# Editing an antibody against a Burkholderiaceae fimbrial protein

A lone aspartate supplies the only charged side chain at this site on a Burkholderiaceae fimbrial protein, amid loops and strands rich in serine, threonine and alanine. The binder is an antibody Fv, numbered sequentially along each of its heavy and light chains. All structures and binding effects here are inferred by computation, not observed.

Target sequence: MTSITARGCNVTTPSVGVTLPSVSLSSPASTGAVAGNTPFSLGLNCSAGTLVNLTLTDATTPSNTSNVLTLGSGATASGVGTQIPNGMTPIVYGADSSAAGNNNQWFAGTANGGPMTLPLNVRYIRTANPITPGKVAGLATFTLSYQ

Starting binder: VH: QVQLQQSGADLVRPGASVKLSCTASGFFFANTFMHWVKQRPEQGLEWIGRILPGVDFKKYAPKFQDKATLTADTSSNTAYLQLSSLTSEDTAVYYCGRRTDFDSWGQGTTLTVSS VL: DIVMTQSQKLMSTSVGDRVSITCKASQIVRNWVAWYQQKPGQSPKPLIYLASNRHTGVPDRFTGSGSGTDFTLTINNVQSDDLADYFCLQYYDSPQTFGAGTKLELK

The two are predicted to dock like this:
Amino acid sequence: MTSITARGCNVTTPSVGVTLPSVSLSSPASTGAVAGNTPFSLGLNCSAGTLVNLTLTDATTPSNTSNVLTLGSGATASGVGTQIPNGMTPIVYGADSSAAGNNNQWFAGTANGGPMTLPLNVRYIRTANPITPGKVAGLATFTLSYQ
Amino acid sequence: QVQLQQSGADLVRPGASVKLSCTASGFFFANTFMHWVKQRPEQGLEWIGRILPGVDFKKYAPKFQDKATLTADTSSNTAYLQLSSLTSEDTAVYYCGRRTDFDSWGQGTTLTVSS
Amino acid sequence: DIVMTQSQKLMSTSVGDRVSITCKASQIVRNWVAWYQQKPGQSPKPLIYLASNRHTGVPDRFTGSGSGTDFTLTINNVQSDDLADYFCLQYYDSPQTFGAGTKLELK
Repeated sequence: MTSITARGCNVTTPSVGVTLPSVSLSSPASTGAVAGNTPFSLGLNCSAGTLVNLTLTDATTPSNTSNVLTLGSGATASGVGTQIPNGMTPIVYGADSSAAGNNNQWFAGTANGGPMTLPLNVRYIRTANPITPGKVAGLATFTLSYQ
Repeated sequence: QVQLQQSGADLVRPGASVKLSCTASGFFFANTFMHWVKQRPEQGLEWIGRILPGVDFKKYAPKFQDKATLTADTSSNTAYLQLSSLTSEDTAVYYCGRRTDFDSWGQGTTLTVSS
Repeated sequence: DIVMTQSQKLMSTSVGDRVSITCKASQIVRNWVAWYQQKPGQSPKPLIYLASNRHTGVPDRFTGSGSGTDFTLTINNVQSDDLADYFCLQYYDSPQTFGAGTKLELK
């Protein structure tokens, strides 16, 4: 089956700032413990039938292919990071590419035409013991691919 | 079609500053990393740094931390490389590139620093 | 800084030959390596990303291979248009670093 379409999306939220609540991460919580889950959304405006695929890239460490965002400029905490769950499953960061089949690219949905909202979350995750308290900051960019 | 159009060749005196430009088209500039490299015949290509134009994010190679300043203007889709306190060591061709794997390159800007 | 070493500065070949250009990283970079072609007076042209993926429009005779520290760009059936400088890039860790290049010329 061959399909030829003029598909695409305009980004309606070109940047999204998410402020997570302050949380106390006391010992002896284990590595992998999560806290501070905070919802946010990406906004798109797409032509009907567009297959929307998404890659998120860690801006601080673009080669990061884990599900934990590295701490960025201004961070003073250690032993903690952030994750971006899609539903119950944290996304895995991928290469800075719009190529079809980019590693850790995920299918975000098929557009119905017009506004499309992609609900996501941000949360803390404990990555080491002990934790040094402080500011936690991270930055990710996203790349759309239409297949 | 992705295009990166750089400013023209420049001749400057030692001690001055210069601001090189790279104007982008054909992609969503604000959320795309833009990179800069320096090329000299005997020293090859050296990565200067990257900028994410839509936010205040910049990363520099340590060698260029005190030499280069990256800025961007999302209203004109233009990335800038400012070089300060110029010396003959800054004579080079400077390229802008798109994305961390440099999947597109500007045509290059020749900078000559001469007294 | 991760050093990318291209041990052959110059390679001589003939049209129709198979040529392999190597690049060695001083530390493990997994598959975060790219390859570029540059002709005199021109900007670099991207060939390969993530060690083995061809960019759109790059002929099938260009293949990339390797992971970890050892990487190879192979050109099958060399054509006169392939005579250029070839260099690698690691983009695993900052600062990103380039190889010094390998010039391909005719015998």

Each round edits the reference, the best design so far, which is initially the starting binder.

## Round 1: heavy p.Phe33Tyr + p.Val55Phe

Is binding predicted to be better with these edits? No, far worse. In the reference, heavy Phe33 (CDR-H1) rests against target Ala59, and heavy Val55 (CDR-H2) against target Leu139. The variant yields no reliable model of the complex. Added bulk may crowd these nonpolar contacts, but neither edit can be blamed individually.

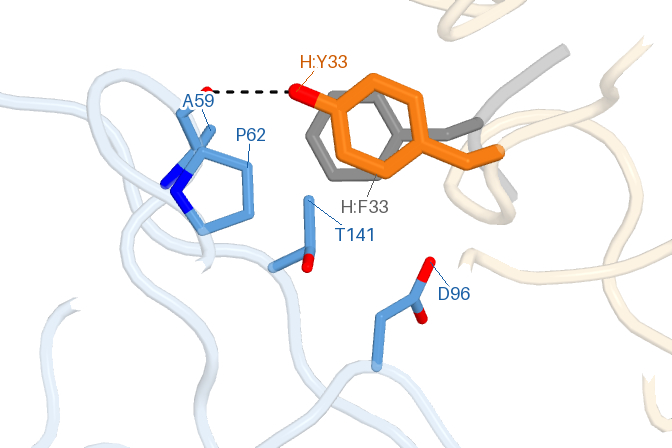
Heavy p.Phe33Tyr near target Ala59 and Pro62, with the old side chain gray, the new one orange and target residues blue. Here and below, any dashes link polar atoms that lie close in one sampled model; the text goes by what most predictions agree on, which may be fewer bonds.

## Round 2: heavy p.Asn31Arg

Were the binder to carry this edit, how would it fare? Likely worse than the reference. Heavy Asn31 in CDR-H1 hydrogen-bonds to target Thr141 through its own backbone, and also to the backbone of target Phe142. Arginine bonds instead to the backbone of target Pro14, and heavy Val55 loses target Leu139. The longer side chain seems a poor fit along this strand.

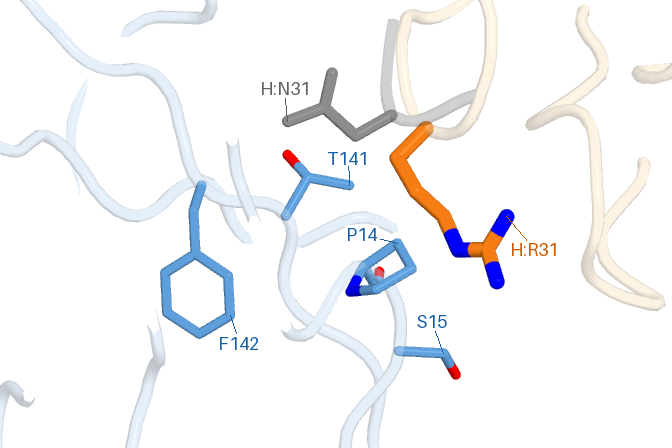
Heavy p.Asn31Arg with target Pro14, Thr141 and Phe142.

## Round 3: heavy p.Lys58Val + light p.Asn31Thr

Assume these edits are introduced: is binding predicted to drop? No, it is predicted to rise, and this pair enters the reference. Neither position, in CDR-H2 and CDR-L1 respectively, holds a lasting target contact before or after. Elsewhere, heavy Phe33 gains contact with target Pro62, while heavy Arg50 loses its hydrogen bond to the backbone of target Ala59. The benefit may be indirect, through loop shape.

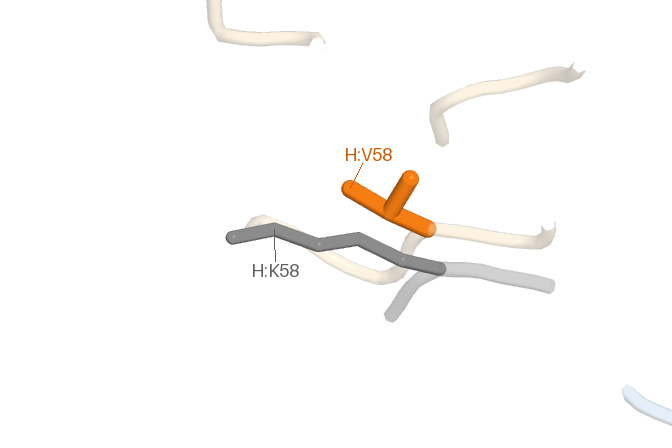
Heavy p.Lys58Val, with no target residue near enough to draw.

## Round 4: light p.Trp32Phe + p.Leu50Tyr

Does this variant bind more tightly or more loosely than the reference? More loosely, by prediction. Light Trp32 in CDR-L1 spans target Pro62, Ser63 and Ala95, whereas the smaller phenylalanine keeps only Ser63. Light Leu50 in CDR-L2 grazes target Ala95 and Asn102, while tyrosine lies against target Asn103 and hydrogen-bonds to it.

Heavy Arg99 trades its hydrogen bond to target Ser98 for one to Thr143 and a salt bridge with Asp96, and heavy Asn31 loses target Thr141. The new polar contacts apparently cannot offset the losses.

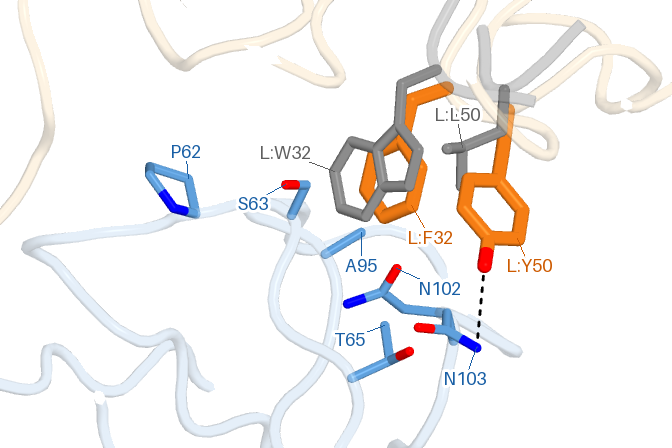
Light p.Trp32Phe + p.Leu50Tyr with target Pro62, Ser63, Ala95 and Asn103.

## Round 5: heavy p.Ala30Asp + light p.Leu50Tyr

Does this pair leave affinity intact? No, predicted affinity drops. Heavy position 30 in CDR-H1 only brushes target Pro14 with either side chain. Light Tyr50 again engages target Asn103, heavy Arg99 switches partners as before, and heavy Asn31 and Phe33 lose target Thr141 and Pro62, respectively. The recurring pattern makes Tyr50 a suspect, though it is never tested alone.

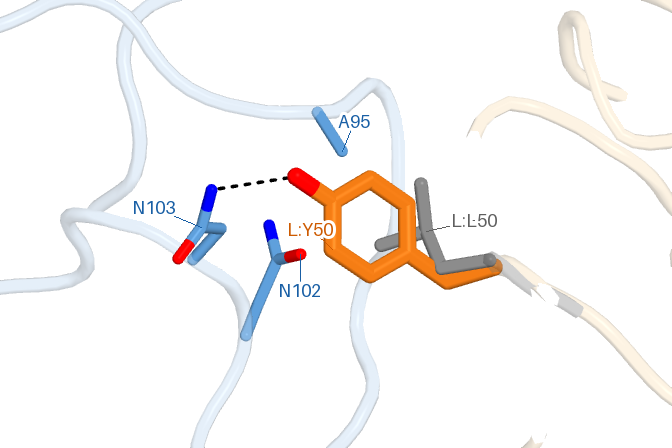
Light p.Leu50Tyr with target Ala95, Asn102 and Asn103.

## Round 6: heavy p.Asn31Arg + p.Phe33Glu

Do these edits affect binding? They seem to: predicted binding weakens greatly. No dependable pose emerges to replace heavy Asn31's bonds to target Thr141 and Phe142, or heavy Phe33's contacts with target Ala59 and Pro62. Arginine alone cost less in an earlier reference, so placing a charged glutamate against this nonpolar patch probably adds harm.

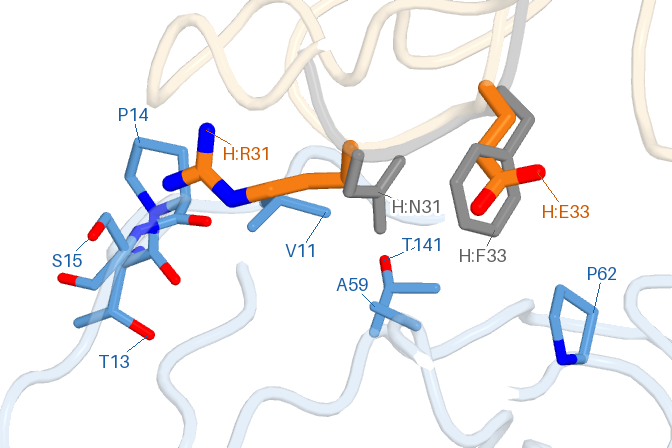
Heavy p.Asn31Arg + p.Phe33Glu laid onto the reference pose, with target Pro14, Ala59, Pro62 and Thr141.

## Round 7: light p.Gln96Tyr

Is binding predicted to be better with this edit? Yes, better, and the variant becomes the reference. Light Gln96 in CDR-L3 has no persistent target contact, and tyrosine just reaches target Pro62. Heavy Arg50 in CDR-H2 gains hydrogen bonds to the backbone of target Ala59 and Thr60. The ring may help mainly by steadying that arginine against the loop.

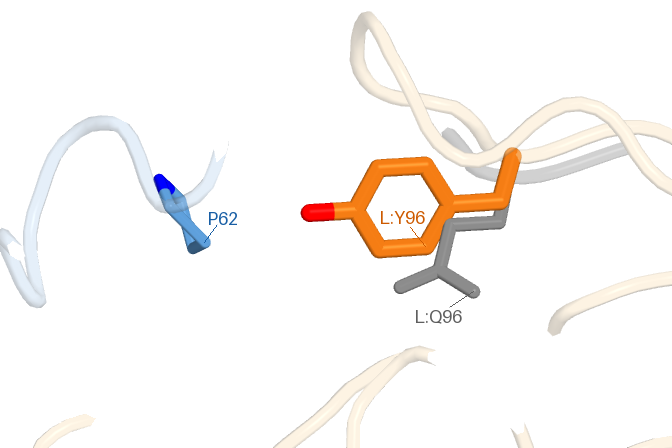
Light p.Gln96Tyr beside target Pro62.

## Round 8: heavy p.Phe57Tyr

How would a binder carrying this edit fare? Likely worse than the reference. Either ring at this CDR-H2 position lies against target Ala59, Thr60 and Leu139, so the contacts do not explain the drop. The hydroxyl might pay a cost for shedding water without finding a partner.

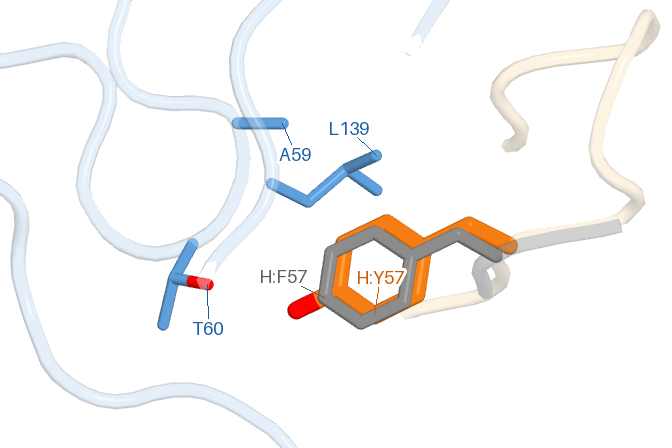
Heavy p.Phe57Tyr with target Ala59, Thr60 and Leu139.

## Round 9: heavy p.Asn31Ser + p.Val58Pro

With these edits in place, is binding predicted to drop? Yes, steeply. Heavy Ser31 keeps the backbone bond to target Thr141 but loses the bond to Phe142, perhaps for lack of reach. Heavy Pro58, like valine, makes no lasting target contact, though its constrained backbone could distort CDR-H2. Heavy Arg99 again leaves target Ser98 for Thr143 and the Asp96 salt bridge. Either edit could be responsible.

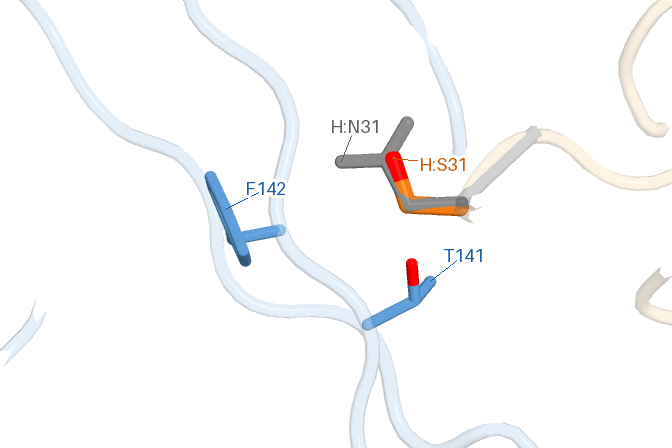
Heavy p.Asn31Ser with target Thr141 and Phe142.

## Round 10: light p.Tyr96Ile

Is the modelled grip tighter or looser than the reference's? Much looser, unfortunately. Isoleucine gives up tyrosine's slight touch on target Pro62. Heavy Phe33 also loses Pro62, and heavy Arg50 loses its bonds to target Ala59 and Thr60, although heavy Arg99 gains the Asp96 salt bridge. Since glutamine also trails tyrosine, the ring's size and shape seem to matter more than hydrophobicity alone.

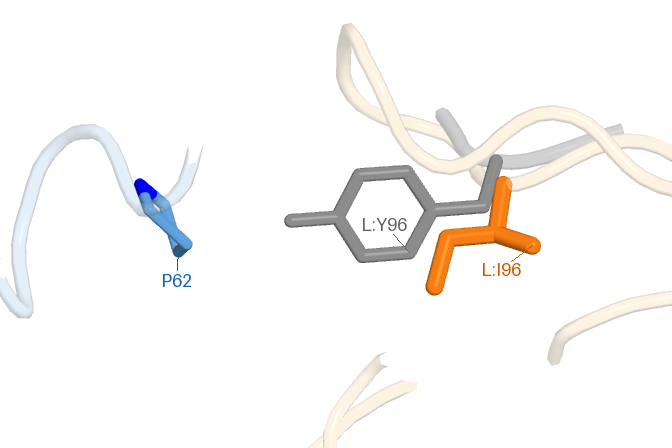
Light p.Tyr96Ile beside target Pro62.

## Round 11: heavy p.Phe102Leu

Does this edit leave affinity intact? Yes, predicted affinity holds, and the reference stays unchanged. Neither residue at this CDR-H3 position keeps contact with the target, which may be why a smaller hydrophobic side chain serves.

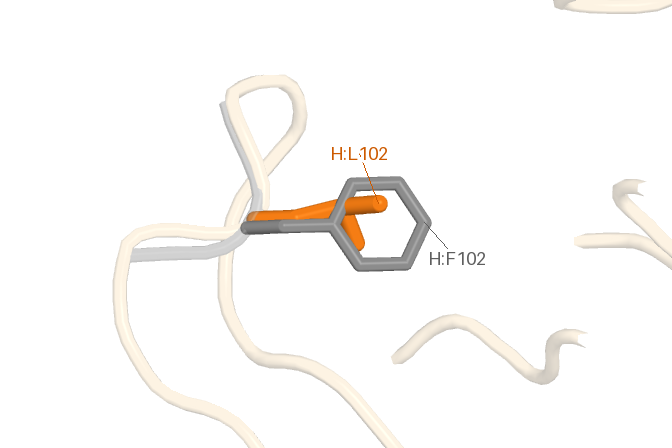
Heavy p.Phe102Leu, with no target residue within drawing range.

## Round 12: heavy p.Phe28Val

Does this edit affect predicted binding? It doesn't appear to, so it is not kept. Valine in CDR-H1 meets target Val11 just as phenylalanine does, suggesting that a modest nonpolar surface is enough here.

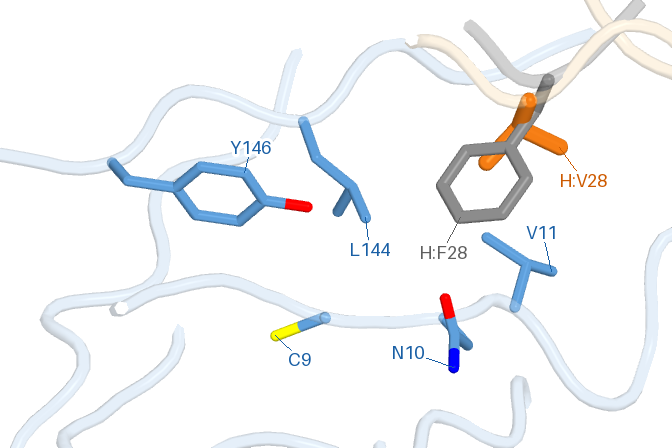
Heavy p.Phe28Val with target Val11, Leu144 and Tyr146.

## Round 13: light p.Thr31Asn

Is binding predicted to be better with this reversion? No, about the same, and threonine stays. Neither side chain steadily engages the target. This points to heavy Val58 as the likelier source of the gain in round 3, although light Tyr96 has since changed the background.

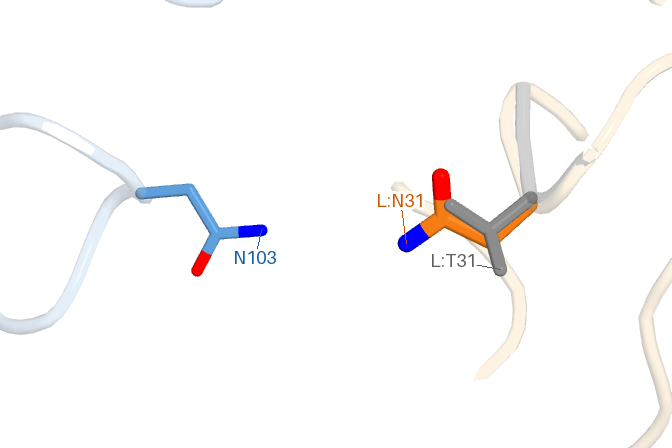
Light p.Thr31Asn near target Asn103.

## Round 14: heavy p.Asp101Ser

Were the binder to carry this edit, how would it fare? Likely on par with the reference, which is retained. Neither aspartate nor serine at this CDR-H3 position has a stable target partner, so the charge seems dispensable.

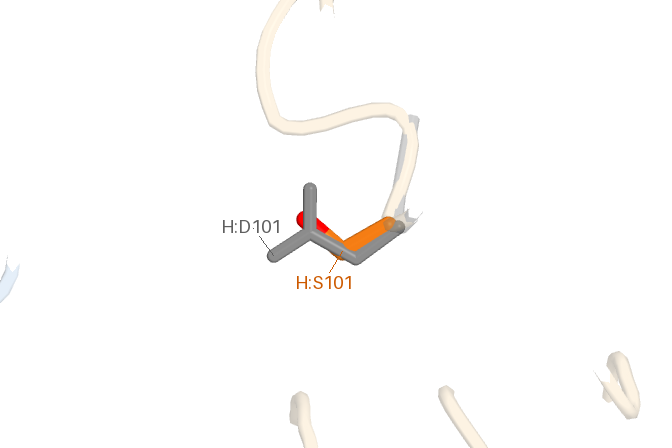
Heavy p.Asp101Ser, with no target residue close enough to show.

## Round 15: heavy p.Leu52Phe + light p.Arg30Ile

Assume these edits are made: is binding predicted to drop? Yes, sharply. Heavy position 52 in CDR-H2 touches target Thr141 with either residue, but isoleucine in CDR-L1 cannot replace light Arg30's hydrogen bond to target Thr65. Heavy Asn31 loses target Thr141, heavy Phe33 loses Pro62, and heavy Arg99 exchanges Ser98 for the Asp96 salt bridge. Crowding by the ring and the lost polar anchor could each contribute.

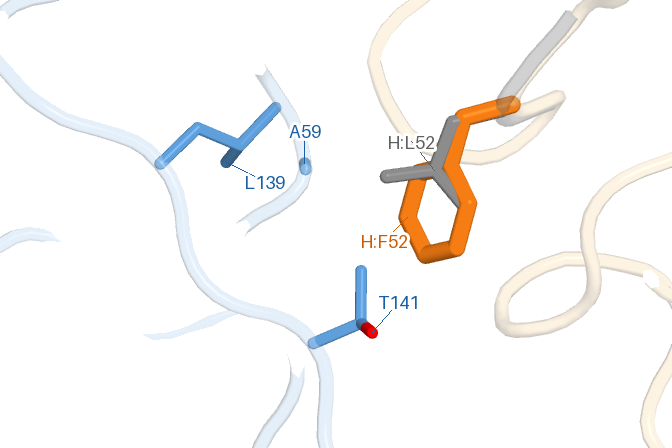
Heavy p.Leu52Phe with target Ala59, Leu139 and Thr141.

## Round 16: heavy p.Phe57Tyr + p.Phe102Leu

Does this variant bind more tightly or more loosely? Neither: it is predicted to bind about as well, and the reference stands. Heavy Tyr57 preserves the contacts with target Ala59, Thr60 and Leu139, while heavy position 102 remains unengaged. Nothing in the contacts explains why tyrosine is tolerated here but not alone, so its penalty is uncertain.

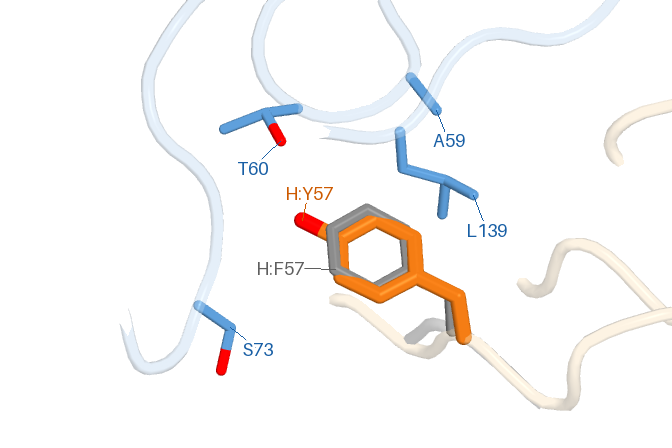
Heavy p.Phe57Tyr with target Ala59, Thr60 and Leu139.

## What this target wants

The best design is that of round 7, carrying heavy p.Lys58Val + light p.Asn31Thr + light p.Gln96Tyr. It is predicted to bind better than the start, with a confidently modelled interface.

Final binder: VH: QVQLQQSGADLVRPGASVKLSCTASGFFFANTFMHWVKQRPEQGLEWIGRILPGVDFVKYAPKFQDKATLTADTSSNTAYLQLSSLTSEDTAVYYCGRRTDFDSWGQGTTLTVSS VL: DIVMTQSQKLMSTSVGDRVSITCKASQIVRTWVAWYQQKPGQSPKPLIYLASNRHTGVPDRFTGSGSGTDFTLTINNVQSDDLADYFCLQYYDSPYTFGAGTKLELK

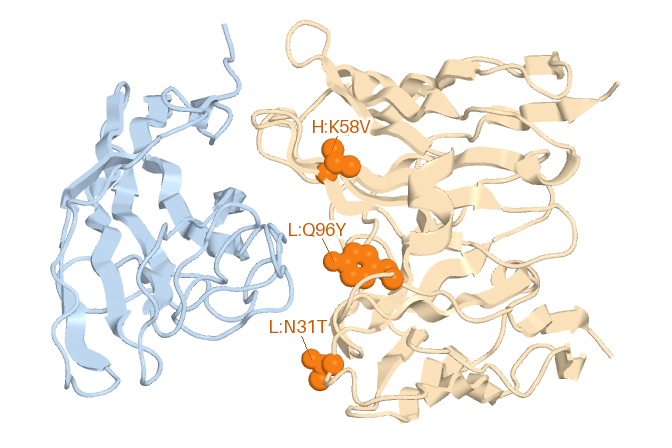
The final complex, with the target pale blue, the binder pale orange and side chains that differ from the start as orange spheres.

The predictions favor aromatic cover for the target loop from Ala59 to Ser63, supplied by heavy Phe33 and Phe57 and light Trp32 and Tyr92. They also favor heavy Arg50 bonding to that loop's backbone, apparently supported by light Tyr96.

On the target strand, they favor a compact amide at heavy 31 for Thr141 and Phe142, with aliphatic heavy Leu52 and Val55 against Thr141 and Leu139. Light Arg30 provides a hydrogen bond to target Thr65, and heavy Arg99 and Thr100 engage target Asp96. Heavy 28, 101 and 102 and light 31 tolerate the substitutions tried.

The predictions argue against arginine at heavy 31 and isoleucine at light 96. Less certainly, because these come only in pairs, they discourage tyrosine or glutamate at heavy 33, proline at heavy 58, phenylalanine at heavy 52 or 55 or light 32, isoleucine at light 30 and tyrosine at light 50. A salt bridge to target Asp96 is no goal in itself, since every variant that gains it is predicted to bind worse.